The target is pyridoxine/pyridoxamine 5'-phosphate oxidase from Actinomycetes, of an enzyme family that makes the active form of vitamin B6. The binder is a helical miniprotein of 88 residues.

Target sequence: MGVELSEAVRALIDGRNYAALATINADGGPQTSAMWVGRDGDDLLFSTVAGRSKERNMRRDPRVSVTIMDREDPERYTEIRGRASITPDPERSLDNELSHKYDGRDAGPDAPGAERVIVRVVAERVTGHVR

Starting binder: SKKEEAKELIKEIEKLLKKEKKLSKKELAKEAKKILKKAIKFFEKYEDDDDFGEQYRTAKSVLGEGGDGDVKMGLFILAIAALVFKRV

The site on the target spans strands carrying A19, A20, Q31 to M35 and M69. Nearby loops and helices supply the aromatic Y18 and W36, the basic R16, R52, K54 and R71, and the acidic D95 and D103. Every structure and outcome here is computed, with nothing measured in a lab. Each step mutates the parent, meaning the best design so far.

## Step 1: D51L+Q55E+K72F

D51L+Q55E+K72F is predicted to boost binding. The starting binder cannot be placed reliably on the target, but this variant can. Its F72, on helix 4, rests against target E72 and P74, where a ring plausibly suits proline better than lysine does. Binder E55, on helix 3, only grazes target T32 to A34, and L51, in a loop, finds no lasting partner. No mutation can be credited alone, and all three carry forward.

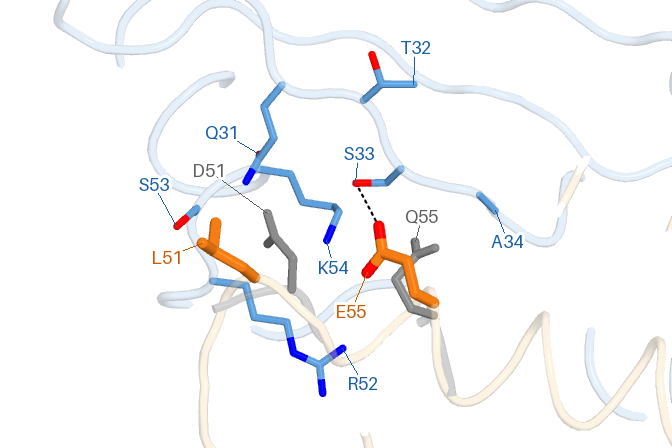
Q55E and D51L near target T32, S33, A34 and S53, with old side chains gray, new ones orange and target residues blue. Each close-up shows one of several predicted models, with close polar atoms joined by dashes; some don't hold up in repeat predictions, and the text doesn't count them.

## Step 2: E55A+S61L+V84M

With E55A+S61L+V84M, computed binding goes down sharply, and the model no longer settles on a pose. The parent's S61, on helix 3, lies against target Y18 and hydrogen bonds to target W36 and D103. Leucine cannot make those bonds and needs more room. Binder E55 and V84 had only light contacts, so S61L is the leading suspect.

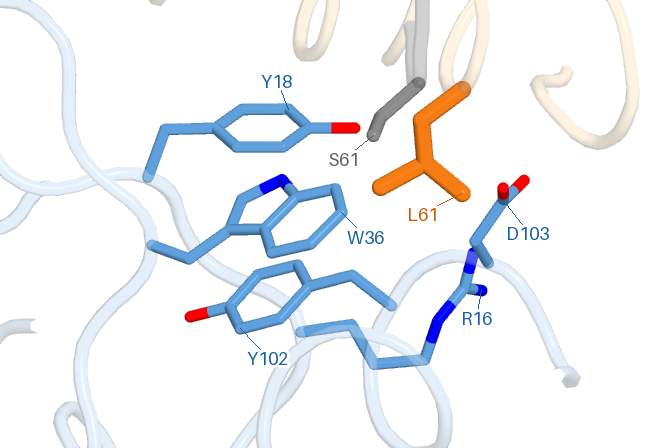
S61L beside target Y18, W36 and D103.

## Step 3: E65S+D70E+F72S

E65S+D70E+F72S is predicted to diminish binding greatly, leaving no dependable pose. The parent's E65, on helix 3, forms salt bridges with target R16 and R71 and a hydrogen bond with target Y18. Serine lacks both the charge and the reach. The variant also lengthens the binder's D70, which paired with target R71, and removes the ring next to target P74.

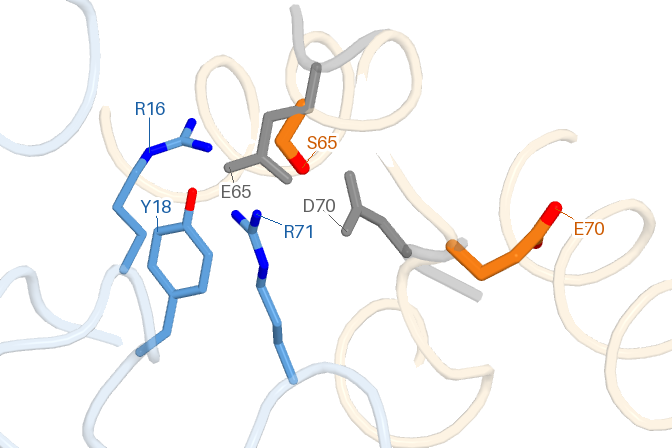
E65S and D70E with target R16, Y18 and R71.

## Step 4: L51D+I77V

Computed binding goes up substantially with L51D+I77V. The restored binder D51 hydrogen bonds to the side chain and backbone of target S53, which leucine's side chain cannot do. Binder D50 gives up those bonds and instead binds target R52 through a backbone hydrogen bond. On helix 4, V77 loses isoleucine's contact with target Y18. The reorganized loop is the likelier source of the gain, and both mutations enter the parent.

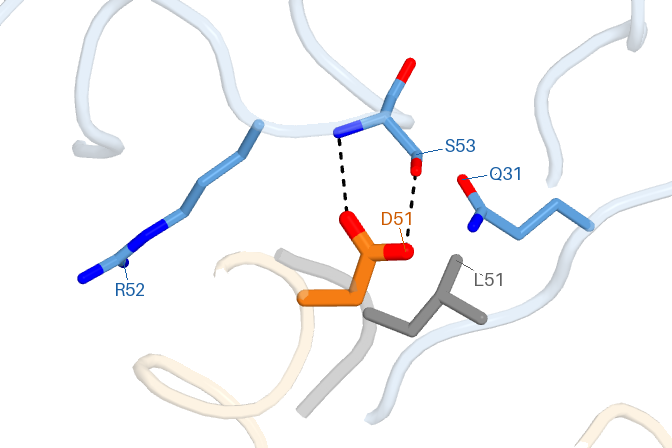
L51D near target Q31, R52 and S53.

## Step 5: T58V+G69D+I80V

T58V+G69D+I80V is predicted to diminish binding. Binder T58, on helix 3, hydrogen bonds to the backbone of target A34. Valine keeps the packing and adds target M35, but has no hydroxyl for that bond, which may explain the loss. Binder V80 no longer reaches target T32, binder M73 leaves target M69, and position 69 of the binder still just brushes target R71. The parent stays.

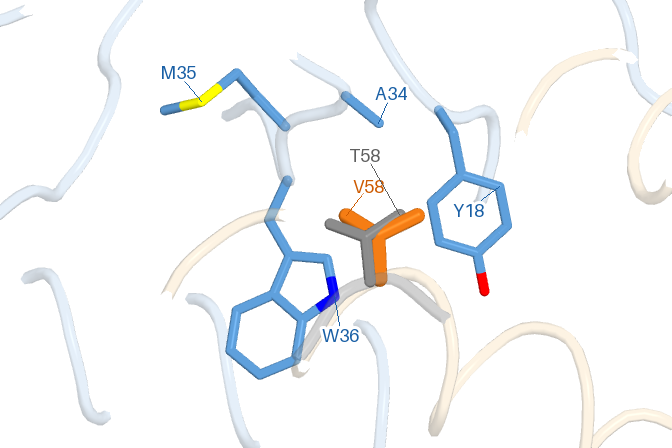
T58V among target Y18, A34, M35 and W36.

## Step 6: V62L+I80V

Under V62L+I80V, computed binding goes down steeply and the pose becomes uncertain. In the parent, V62 on helix 3 sits against target Y18, and I80 on helix 4 covers target T32 to A34. Enlarging one while trimming the other may upset how the helices seat together, though the contacts do not show why so modest a change costs so much.

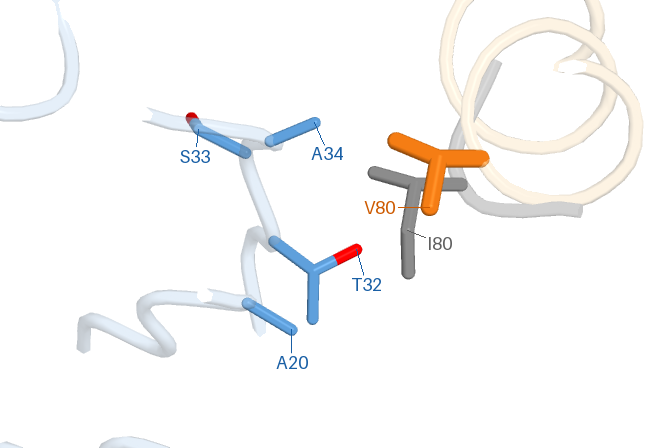
I80V facing target A20, T32, S33 and A34.

## Step 7: V62L+D70T

V62L+D70T is also predicted to diminish binding, though a pose survives. Binder L62 still meets target Y18, and T70, like the aspartate in this parent, hardly engages target R71. Elsewhere, binder E55 gains packing on target S33, while binder F72 loses target E72 and binder M73 loses target M69. Perhaps the longer leucine nudges helix 4 away.

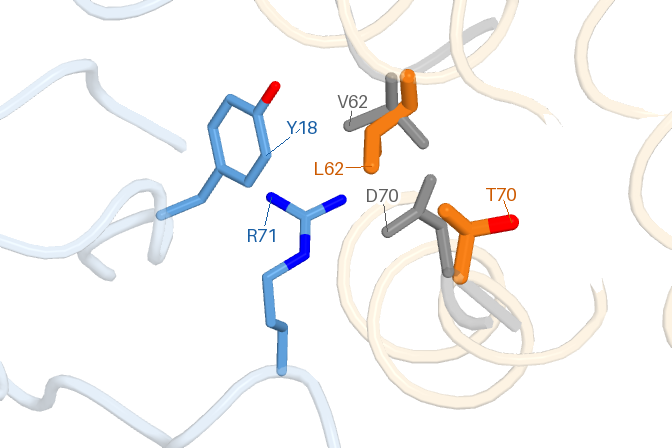
V62L and D70T with target Y18 and R71.

## Step 8: D51E+E54M+F72Y

D51E+E54M+F72Y sends computed binding far down, with no convincing placement left. Binder E54, on helix 3, lies against target M35, hydrogen bonds to target T48 and forms salt bridges with target R52, K54 and R116. Methionine puts an uncharged chain in this basic pocket, probably a larger disruption than lengthening the binder's D51 or adding a hydroxyl to its F72.

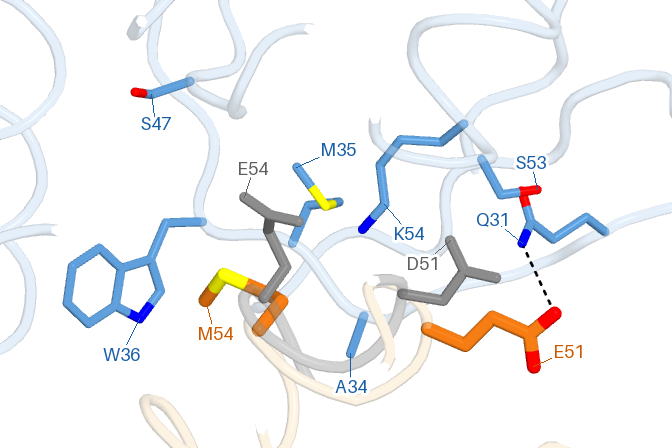
E54M and D51E near target M35, S53 and K54.

## Step 9: D51I+R57Q+E65Q

D51I+R57Q+E65Q is predicted to diminish binding severely, and no clear pose emerges. Each mutation removes a charge. In the parent, D51 binds target S53, R57 on helix 3 pairs with target D95, and E65 pairs with target R71. Glutamine can hydrogen bond but cannot form salt bridges, and isoleucine's side chain does neither, so the losses may add up.

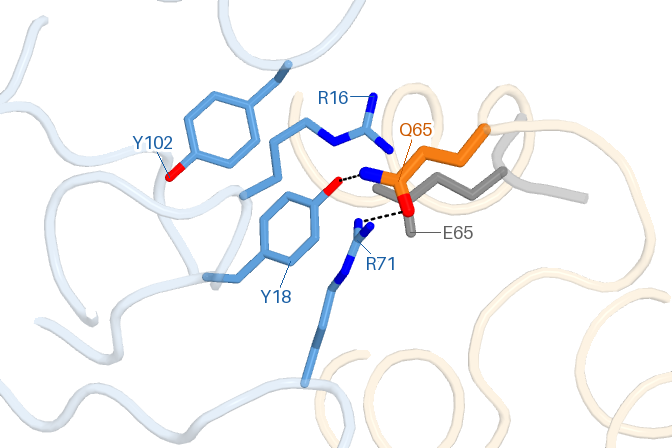
E65Q beside target R16, Y18 and R71.

## Step 10: D51Q+E55Q+S61K+F72I

Computed binding goes down a long way with D51Q+E55Q+S61K+F72I, and the binder again lacks a reliable position. The parent's E55 now hydrogen bonds to target S33 and pairs with target K54, a salt bridge glutamine cannot keep. Lysine probably crowds the space that binder S61 occupies by target Y18 and W36. The residues facing target S53 and P74 change too, so the cause cannot be singled out.

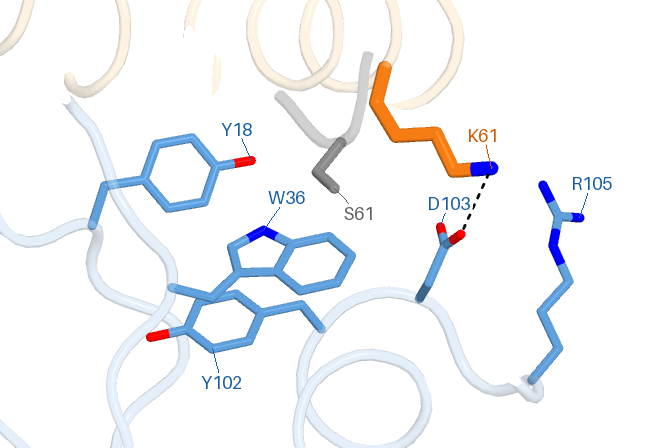
S61K among target Y18, W36, Y102 and D103.

## Step 11: R57A+R87K

R57A+R87K is predicted to diminish binding markedly, although the binder stays docked. Its A57 still touches target W36 but has no salt bridge to target D95. Removing a positive charge from beside target R116 apparently does not compensate. On helix 4, binder K87 trades arginine's contacts with target Q31 and T32 for a hydrogen bond to the backbone of target P30. Either change could contribute.

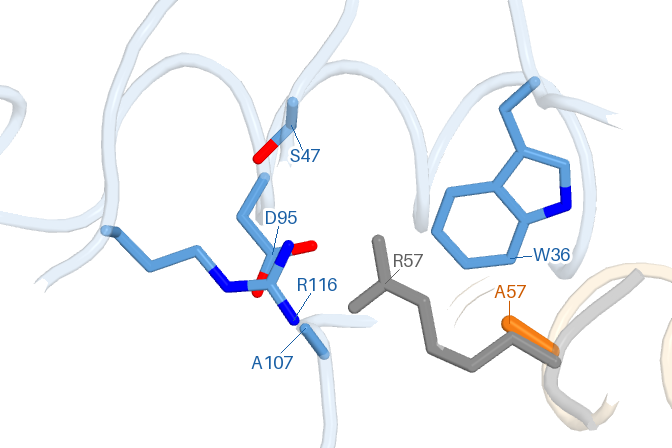
R57A with target W36, D95 and R116.

## Step 12: D51E+E54D+F76Y+R87S

With D51E+E54D+F76Y+R87S, computed binding goes down. Binder E51 preserves the bonds to target S53, and D54 keeps most of glutamate's partners but falls short of target R116. On helix 4, Y76 gains hydrogen bonds to the backbone of target A20 and T67 while losing phenylalanine's packing on target Y18 and A19. Binder S87 makes no stable contact. The new bonds seem not to repay these losses.

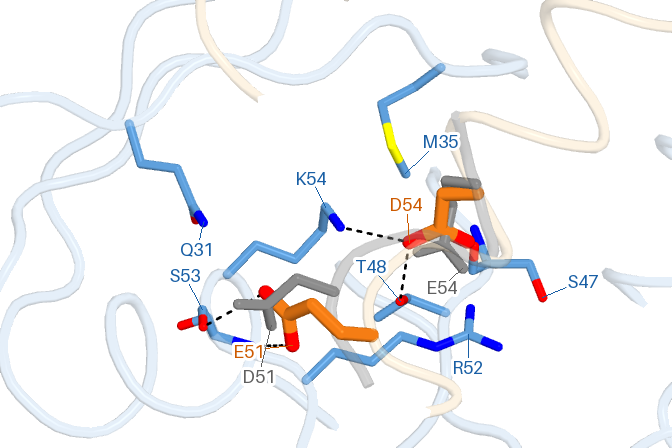
E54D and D51E near target T48, R52, S53 and K54.

## Step 13: D50N+D51S+S61A+F72Y

D50N+D51S+S61A+F72Y is predicted to diminish binding. Binder N50 loses the salt bridge to target R56 and most of its hold on target R52, while S51 lets go of target S53. Binder A61 still fits against target Y18 but cannot hydrogen bond to target W36 or D103. Binder Y72 packs much as phenylalanine did, so the missing polar contacts are the likelier cause.

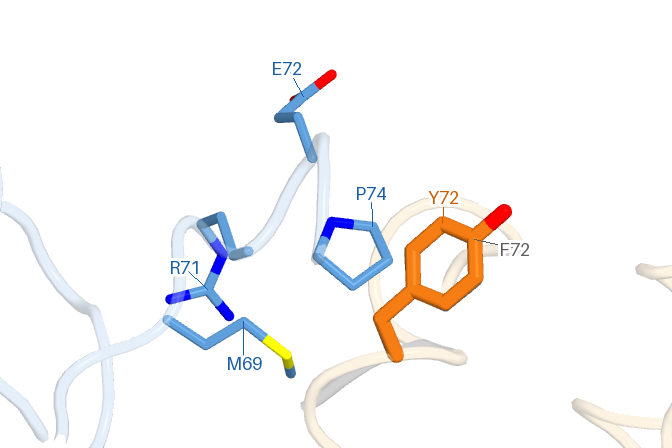
F72Y beside target M69, R71, E72 and P74.

## Step 14: E54S+R57I+S61Y+F76Y

For E54S+R57I+S61Y+F76Y, computed binding goes down drastically and no trustworthy pose remains. The binder loses the acid facing target R52 and K54 and the base facing target D95. It also places a large ring where serine fitted beside target W36, and adds a hydroxyl to the ring covering target A19 and A20. Several of these changes could plausibly dislodge it.

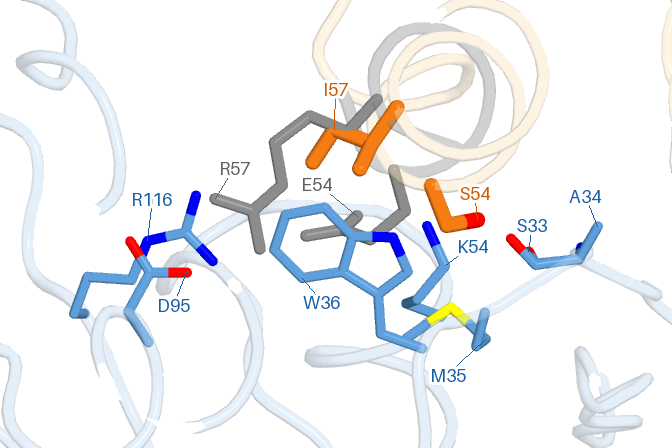
E54S and R57I laid onto the parent's pose, with target M35, W36, K54, D95 and R116.

## Step 15: I10V+R57K+D70T+I80V

I10V+R57K+D70T+I80V is predicted to boost binding. Binder K57 keeps arginine's packing on target W36 and its salt bridge to target D95, and remains near target R116. Binder V80 covers target T32 to A34, and L83 newly meets target T32. Binder T70 only skims target R71, and V10, on helix 1, has no regular target contact. The contacts change too little to explain the gain clearly. All four carry forward, including D70T and I80V, whose earlier company may have accounted for their poor showing.

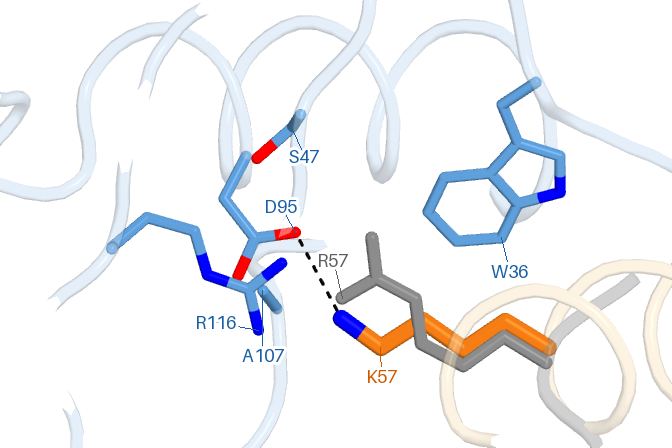
R57K with target W36, D95 and R116.

## Step 16: K57R+V62L+E65R

K57R+V62L+E65R drives computed binding far down, and the pose is lost. Binder E65 paired with target R16 and R71, so arginine there would likely be repelled. Binder V62, which packs against target Y18 and shares a backbone hydrogen bond with it, again becomes bulkier. Arginine at binder position 57 docked well in earlier parents and is the least likely cause.

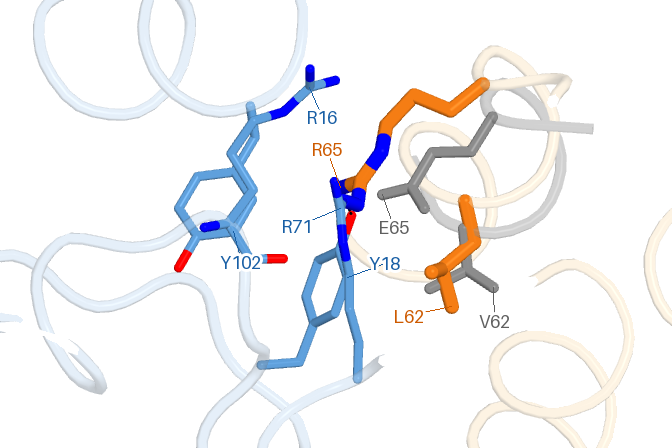
E65R and V62L near target R16, Y18 and R71.

## What this target wants

The best design comes from step 15 and is predicted to bind far better than the start, with a confidently modelled interface. Its net mutations are I10V+Q55E+R57K+D70T+K72F+I77V+I80V.

Final binder: SKKEEAKELVKEIEKLLKKEKKLSKKELAKEAKKILKKAIKFFEKYEDDDDFGEEYKTAKSVLGEGGDGTVFMGLFVLAVAALVFKRV

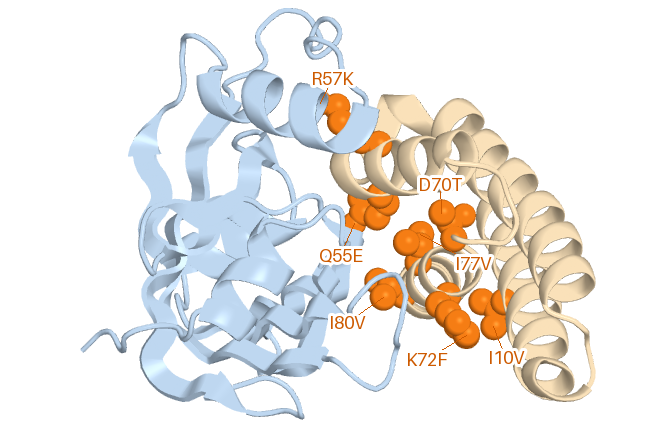
The final complex, with the target pale blue, the binder pale orange and side chains that differ from the start as orange spheres.

Since mutations always came in groups, these preferences are inferences. The predictions favor acidic binder residues along the target's basic and polar patches: D50 at R52, D51 at S53, E54 at T48, R52 and K54, E55 at S33 and K54, and E65 at R16 and R71. Binder position 57 suits a long basic side chain that lies on target W36 and reaches target D95.

In the middle of helix 3, they favor small side chains. Binder T58 bonds to the backbone of target A34, S61 bonds to target W36 and D103, and V62 fits against target Y18.

Helix 4 supplies mostly nonpolar packing, with F72 on target P74, M73 and F76 around target Y18 and M69, V77 back against target Y18, and V80 and L83 by target T32. Binder R87 adds a hydrogen bond to that threonine's backbone.

The predictions argue against neutralizing or reversing the paired charges, removing the hydroxyls at binder positions 58 and 61, and adding bulk at 61 or 62. Every variant carrying V62L lost computed binding, as did every one that replaced binder E54, S61 or E65.